Stepwise edits to an antibody Fv against a conserved domain protein from Ruminococcus

The target is a conserved domain protein from an unclassified Ruminococcus, of which the chain shown may be a single domain. Its sequence is: MGDAMKFLIGMTSITYAMRAQELLTAKKIRCQVVSTPKNVGSGCGYSLSVSGDPNEVKRLLSENGIKYKEVYL
The binder is an antibody Fv with a heavy chain (HC) and a light chain (LC), each numbered sequentially along the chain as shown. The starting sequences are: VH: EVQLVESGGGLVQPGRSLTLSCGASGFTFDDDVAHWVRQAPGKGLEWVSGIEGDRGRAGYADSVKGRFIISRDNAKNSLYLHMRSLTAEDTALYYCAKLDDDIDSDDGYTWYWGQGTLVTVSS VL: QSVLTQPPSVSAAPGQKVAISCSGSTSNVNAPLVSWYQQFPGTAPKLLLYDADKRPSGIPDRFSGSKSGTSATLGITGLQTGDEAVYFCSTLGSSATYMLFGGGTKLTVL

Co-folded model of the target and the binder:
Amino acid sequence: MGDAMKFLIGMTSITYAMRAQELLTAKKIRCQVVSTPKNVGSGCGYSLSVSGDPNEVKRLLSENGIKYKEVYL
Amino acid sequence: EVQLVESGGGLVQPGRSLTLSCGASGFTFDDDVAHWVRQAPGKGLEWVSGIEGDRGRAGYADSVKGRFIISRDNAKNSLYLHMRSLTAEDTALYYCAKLDDDIDSDDGYTWYWGQGTLVTVSS
Amino acid sequence: QSVLTQPPSVSAAPGQKVAISCSGSTSNVNAPLVSWYQQFPGTAPKLLLYDADKRPSGIPDRFSGSKSGTSATLGITGLQTGDEAVYFCSTLGSSATYMLFGGGTKLTVL
């Protein structure tokens, strides 16, 4: 089981989405800024699509002062 | 209504310094990024510098790095560009631009732009 | 630094359509972040499209966008003489503190 879980993190702004992408890419965590799908959360704004451990990613974002709204599993 | 108003431009001699200001009205500056963009007469848009609202991390174009300093004061609703060692190549209309990426349920973002302030660097 | 490449000019008759391309490398044409601006002489740039294909309120649907790979395209249909302007593409760079602009495309409506 080496495969990472894929999930979305709703971001508060595109600025924070891009900060998160920069941070996670530097940590070698596969991710991409995407428009939040219409059927996810509020269906608006930007999310980060991530392949990794949701708890580790939340911890990294919080430790680096990167605001986010919600994790969608 | 959101407005950005640049000021502080004018005629200066090469080697001198100038500080540009951008004031916001109709909203309070927030955590989002703000930028200076310039346009020399008859030329295209050139990004100059950008700064984060919360951490103050800044980026600079290579052409201005080491000479220009961007800063902001969210309490005064203001963005600044401190320009030193000016040359004729810095002659341009300088725009303030602010990203607002939480406005709309269809949702991405928009950019607010000021009308620009003219800097002319000439002997 | 990375470059966004646009044709320097395009032209077409009133009522026709044009397409304006914006090309970059994979690292600087990030699909959700491409914007298009319209600029008339003596005025500030006006946001025309964001996120490659989304129109802000007040922009008519004859302005449209698409993207593929490292390229984005602005389409304008039903051309009017009032569309004569310079059109710029833009993206954010490696962080939101950086922007990139294309060189601009002058549209002539003849």
The structures and the effects on binding reported below are all computed, presumably reasonable guesses by a prediction model, and none has been measured.

The first variant carried HC Y109M, in CDR-H3. It seemed, on the model's prediction, to bind the target about as strongly as the incumbent, which was kept. Y109 had rested against target I14 and Y46; M109 kept only the Y46 contact, while HC I103 newly packed against target T12. Methionine is greasy but lacks tyrosine's ring and hydroxyl, and the new I103 contact may have made up for the lost one at I14.

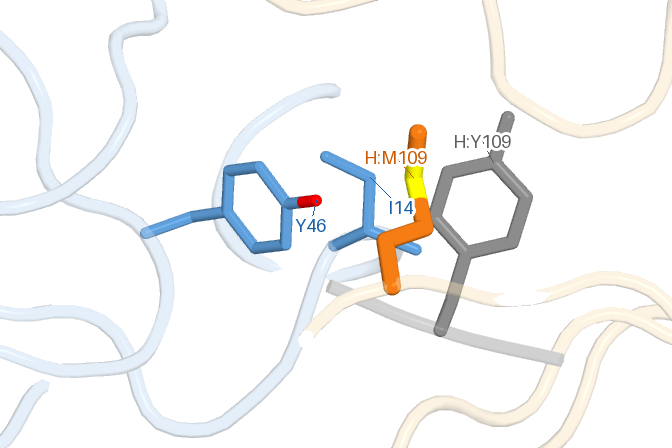
Close-up of HC Y109M, with the old side chain in gray, the new one in orange and target residues I14 and Y46 in blue. Throughout, dashed lines are the polar contacts of just the one model drawn; a bond that most other predictions lack is treated as absent in the text.

The next variant carried HC G108H, also in CDR-H3. With this edit the binder was predicted to attach to the target more firmly, and it became the incumbent. G108 had no lasting contact with the target, whereas H108 lightly touched target T12 and S13. Nearby, HC D101 gained a hydrogen bond to T15, I103 packed against T12 and Y109 against G45, while HC L99 lost I14 and LC D51 lost its hydrogen bond to S35. The gain probably owes more to this resettling of the loop than to the faint touch of the histidine itself.

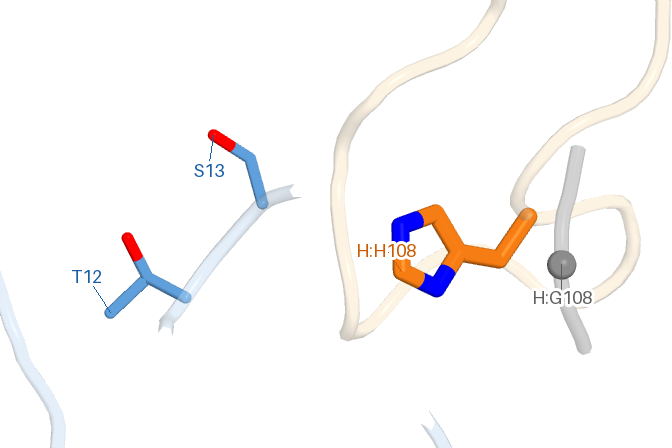
Close-up of HC G108H, with the old binder laid onto the new pose and target residues T12 and S13 drawn.

HC D54M, in CDR-H2, followed. Despite this edit, the interaction was predicted to be undisturbed, and the incumbent stayed. D54 had formed a salt bridge with target R19. M54 has no charge and made no lasting contact, and neighboring HC R55 also stopped packing against R19. HC E52 paired with the same arginine in the incumbent, which may be why losing one acid cost so little.

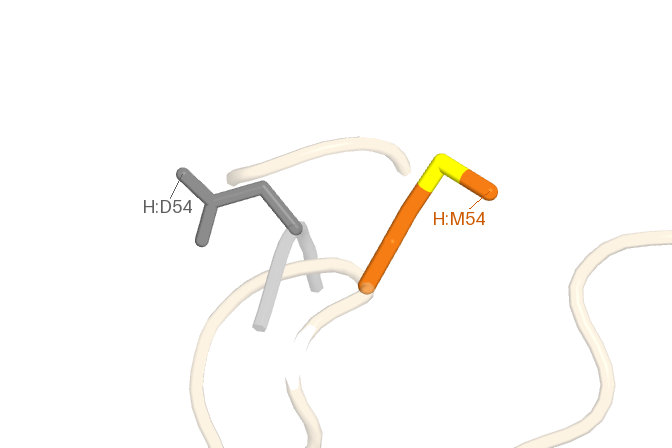
Close-up of HC D54M, with the old binder laid onto the new pose; no target residue is close enough to be drawn.

A double variant, HC E52A/LC D51L, then changed CDR-H2 and CDR-L2 together. One would expect it, compared with the incumbent, to bind the target much more weakly, and it was dropped. In the incumbent, E52 made a salt bridge with target R19 and D51 a hydrogen bond to target Y46. The model gave no trustworthy placement for either replacement. Neither alanine nor leucine can replace those polar contacts, a likely reason for the loss, but the pair does not show which edit mattered more.

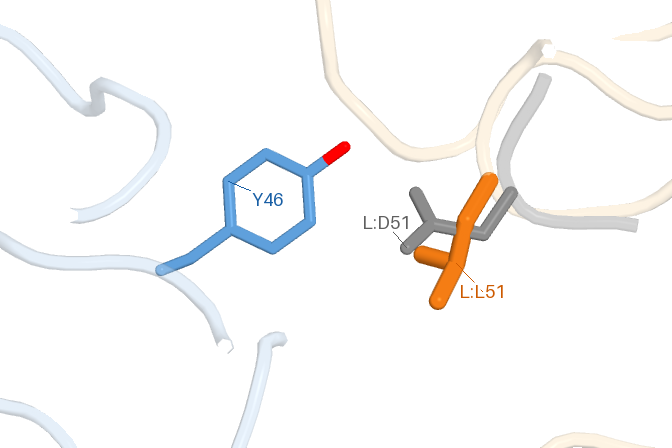
Close-up of LC D51L, with the variant laid onto the earlier design's pose and target residue Y46 drawn.

HC R55G, in CDR-H2, was tried alone. The predicted outcome was no real change in binding to the target, so the incumbent stood. R55 had packed against target R19 although both are positively charged; G55 made no lasting contact. The packing given up was perhaps balanced by relief from the like charge.

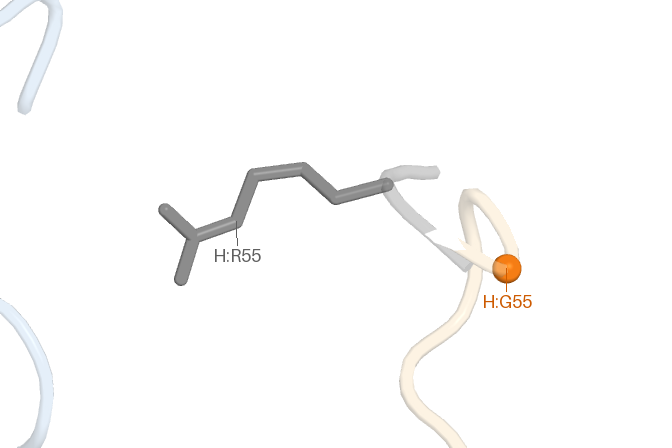
Close-up of HC R55G, with the old binder laid onto the new pose; no target residue is close enough to be drawn.

HC R57N/LC D51T again paired CDR-H2 with CDR-L2. It seemed from the prediction that this variant would bind the target less strongly than the incumbent, which was retained. R57 had formed a salt bridge with target E22, while also sitting near the like-charged R19, and D51 had its hydrogen bond to Y46. Neither new side chain could be placed with confidence. Asparagine has no charge to offer E22, which may have contributed, but the two edits cannot be separated.

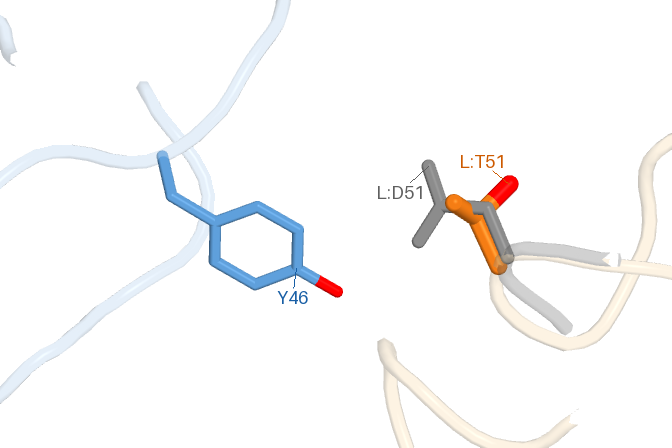
Close-up of LC D51T, with the variant laid onto the earlier design's pose and target residue Y46 drawn.

The next variant joined HC Y109G, in CDR-H3, to LC P32I, in CDR-L1. Carrying both edits, the binder was predicted to attach to the target more firmly, and it became the incumbent. Y109 had packed against target I14, G45 and Y46, and G109 kept only a light touch on I14 and Y46. LC P32 had lain against Y46, while I32 lay against V34. HC L99 regained I14, and H108 now packed against Y46 and hydrogen-bonded to it through its backbone. LC L33 and L92 both lost I14, and L33 also lost a backbone hydrogen bond to Y46. Removing the bulky tyrosine may have let H108 reach Y46, but the gain belongs to the pair.

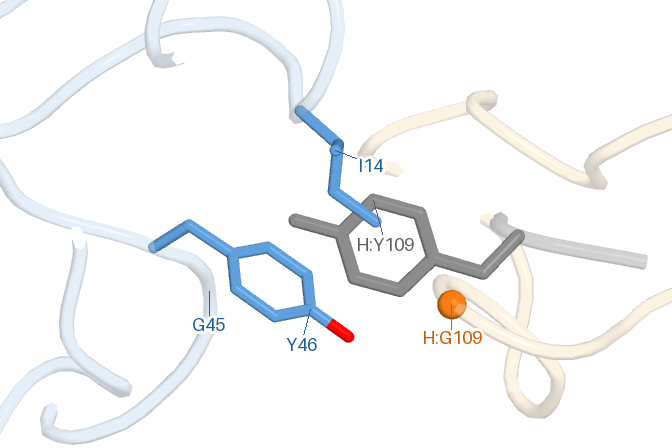
Close-up of HC Y109G, with target residues I14, G45 and Y46 drawn.

LC L33H/G93P changed CDR-L1 and CDR-L3. Due to these edits, the interaction was predicted to be severely undermined, and the incumbent stayed. L33 had packed against target V33 and Y46; H33 packed against I14 instead. Position 93 touched M18 lightly before and after. The backbone hydrogen bond from HC H108 to Y46 disappeared, as did one from LC N30 to Q21, outweighing a new salt bridge from HC D31 to K67 and new I103 contacts with T12 and G45. Histidine is more polar than leucine and so probably suits V33 less well, though the proline may also have contributed.

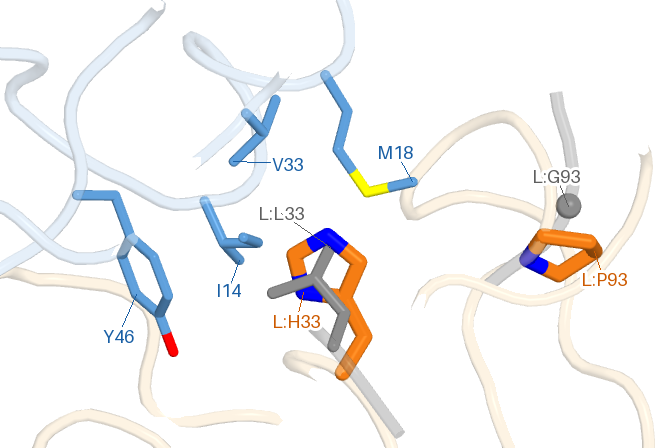
Close-up of LC L33H/G93P, with target residues I14, M18, V33 and Y46 drawn.

HC L99M/LC L33Y came next, in CDR-H3 and CDR-L1. One would expect this variant, compared with the incumbent, to bind the target more weakly, and it was not kept. M99 still packed against target I14, as L99 had. Y33, like the histidine before it, left V33 and Y46 for I14. Hydrogen bonds from the H108 backbone to Y46 and from LC N30 to Q21 were again lost. The larger, aromatic tyrosine may not fit where leucine did, but the methionine cannot be ruled out as a cause.

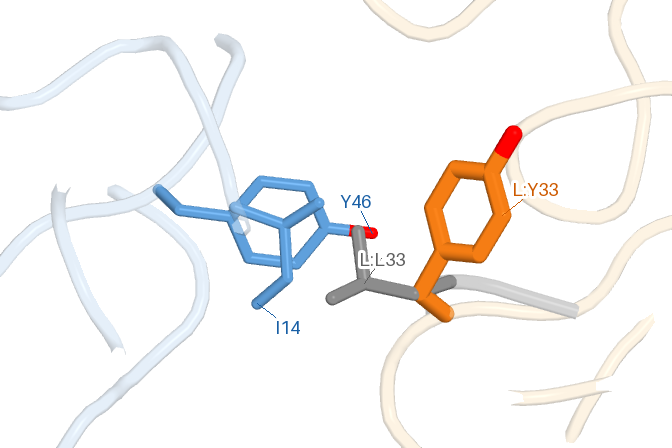
Close-up of LC L33Y, with the old binder laid onto the new pose and target residues I14 and Y46 drawn.

HC D107G/LC A96V altered CDR-H3 and CDR-L3. The predicted outcome was a gain in binding to the target, and the variant became the incumbent. Position 107 had no lasting target contact before or after, and position 96 packed against target M18 both times. Valine offers M18 a larger greasy surface than alanine, which may have helped, yet the contacts alone do not explain the gain or divide it between the edits.

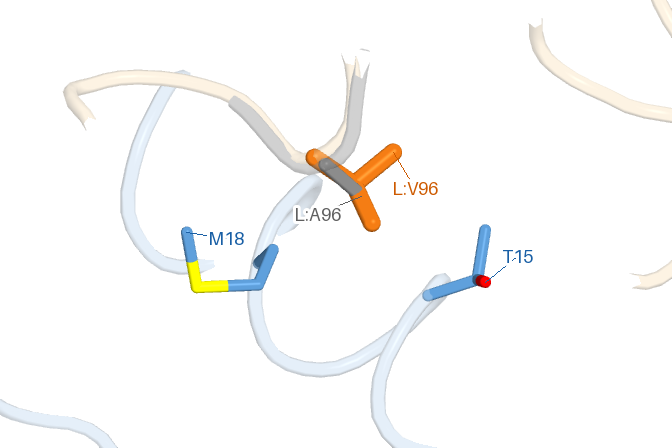
Close-up of LC A96V, with target residues T15 and M18 drawn.

LC K54L, in CDR-L2, was a single edit. It seemed, by prediction, to bind the target far less strongly than the incumbent, which was retained. K54 had made a hydrogen bond to target S35, and L54 made no lasting contact. HC I103 also lost K69, the H108 backbone lost Y46 and LC L33 lost V33, despite some new contacts at T15 and V33. Leucine cannot form a side-chain hydrogen bond, which probably accounts for part of the loss.

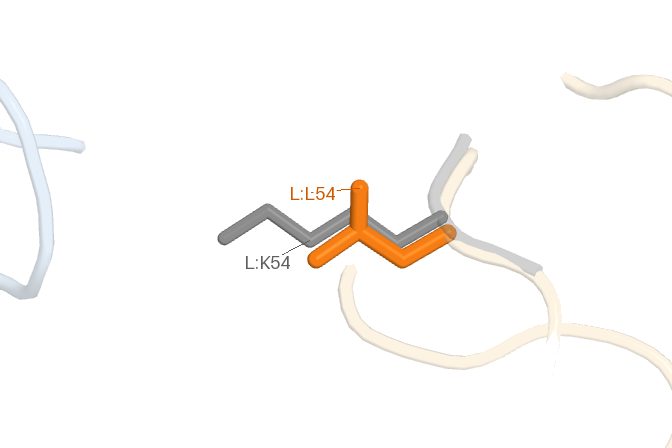
Close-up of LC K54L, with the old binder laid onto the new pose; no target residue is close enough to be drawn.

HC I103L/LC L92V exchanged greasy residues for others of the same kind in CDR-H3 and CDR-L3. Carrying them, the binder was predicted to attach to the target much less firmly, and the incumbent stood. I103 had packed against target T12 and K69; L103 met T12, S13 and Y46 instead. Position 92 stayed against M18. The H108 backbone bond to Y46 was lost, and LC L33 moved from V33 to I14 and M18. The change of side-chain shape may have disturbed the packing, but which edit was responsible remains open.

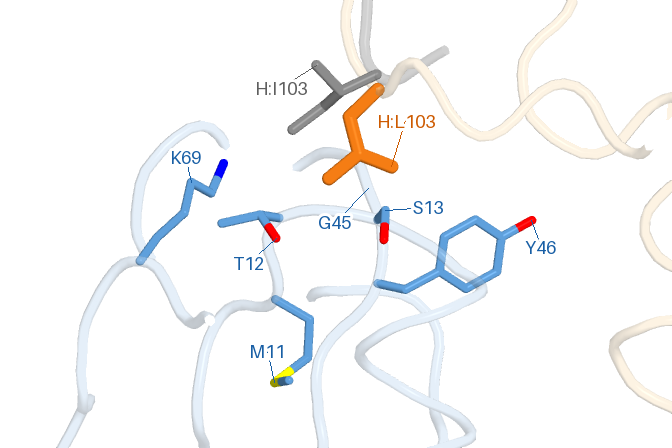
Close-up of HC I103L, with target residues M11, T12, S13, G45, Y46 and K69 drawn.

HC L99I/LC N30V followed, in CDR-H3 and CDR-L1. Due to these edits, the interaction was predicted to be badly undermined, and they were not carried forward. I99 packed against target I14 just as L99 had. N30 had lightly touched M18, Q21, Q32 and V33, whereas V30 had no lasting contact. Valine cannot offer the two glutamines a polar partner, a possible reason, though the isoleucine may also have played a part.

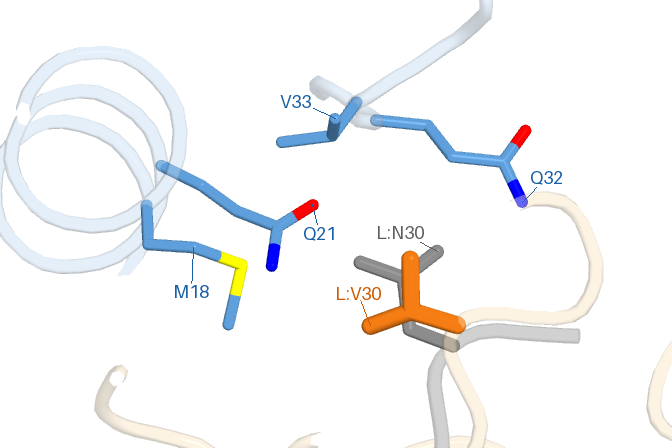
Close-up of LC N30V, with target residues M18, Q21, Q32 and V33 drawn.

HC D54K/LC K54R changed position 54 in both chains. One would expect this variant, compared with the incumbent, to bind the target more weakly, and it was set aside. HC D54 lost its salt bridge with target R19, which HC D31 then took up. LC R54 lightly touched S35 and T36 in place of the lysine's hydrogen bond to S35. Since HC D54M had been neutral, the trouble on the heavy side, if any, may be the added positive charge near R19.

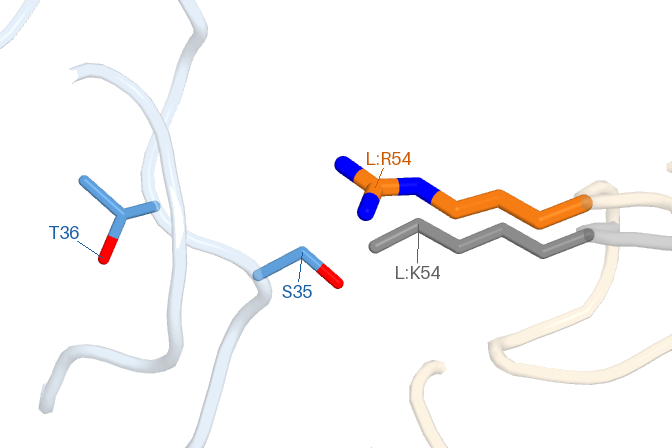
Close-up of LC K54R, with target residues S35 and T36 drawn.

LC K54Y/S95N changed CDR-L2 and CDR-L3. The predicted outcome was a large loss of binding to the target, so the incumbent stayed. Y54 made no lasting contact, giving up the hydrogen bond to target S35, while position 95 lightly touched M18 and E22 before and after. HC H108 lost both its packing and its backbone bond at Y46, and I103 lost K69. As the contacts at 95 held, the loss of lysine is the likelier cause, though this is not proven.

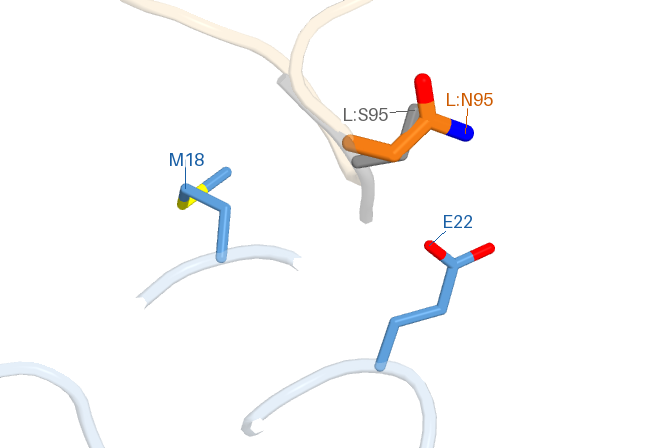
Close-up of LC S95N, with target residues M18 and E22 drawn.

The best design overall was therefore the one carrying HC D107G/G108H/Y109G and LC P32I/A96V, predicted to bind far more strongly than the start. Its sequences are: VH: EVQLVESGGGLVQPGRSLTLSCGASGFTFDDDVAHWVRQAPGKGLEWVSGIEGDRGRAGYADSVKGRFIISRDNAKNSLYLHMRSLTAEDTALYYCAKLDDDIDSDGHGTWYWGQGTLVTVSS VL: QSVLTQPPSVSAAPGQKVAISCSGSTSNVNAILVSWYQQFPGTAPKLLLYDADKRPSGIPDRFSGSKSGTSATLGITGLQTGDEAVYFCSTLGSSVTYMLFGGGTKLTVL

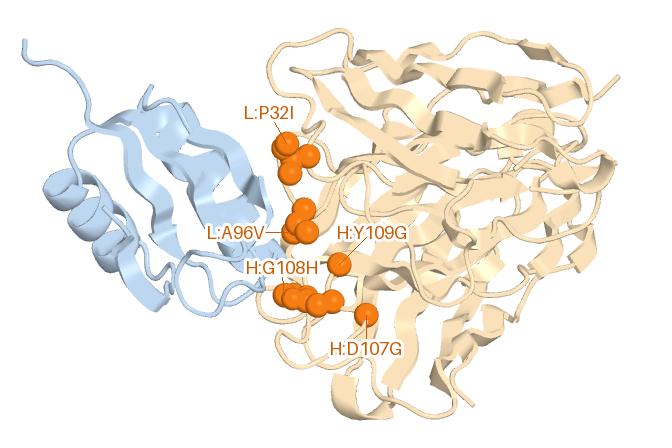
The whole final complex, with the target in pale blue, the binder in pale orange and the side chains that differ from the start as orange spheres.

The predictions favor a binder that matches charge at one edge of this site and packs greasy side chains across the rest. At the charged edge, HC E52 and D54 face target R19 and HC R57 faces E22. An acid suits R19, but D54 alone could be replaced by methionine at no predicted cost, and R55 by glycine. Losing E52 or R57 was tested only alongside changes to LC D51, so the weight of each is uncertain. A lysine at HC 54 is best avoided, with the same reservation about its partner edit.

In CDR-H3, L99 against I14 and I103 against T12 and K69 are best left alone, since even similar greasy replacements appeared only in weaker pairs. D101 hydrogen-bonds to T15 and was never varied. Histidine at 108 is the one gain seen from a single edit, and glycine at 109 was accepted beside it.

On the light chain, K54 has the clearest support: leucine alone was costly, and arginine and tyrosine both came in weaker pairs. It calls for a lysine that can reach S35. D51, with hydrogen bonds to S35 and Y46, should probably stay acidic. A leucine at 33 suits V33 and Y46 better than histidine or tyrosine appeared to, and small or medium greasy residues at 92 and 96 suit M18, with leucine the safer choice at 92. N30 is best kept polar. In general, the predictions advise against trading a polar partner for a greasy one, or reshaping packing that already fits.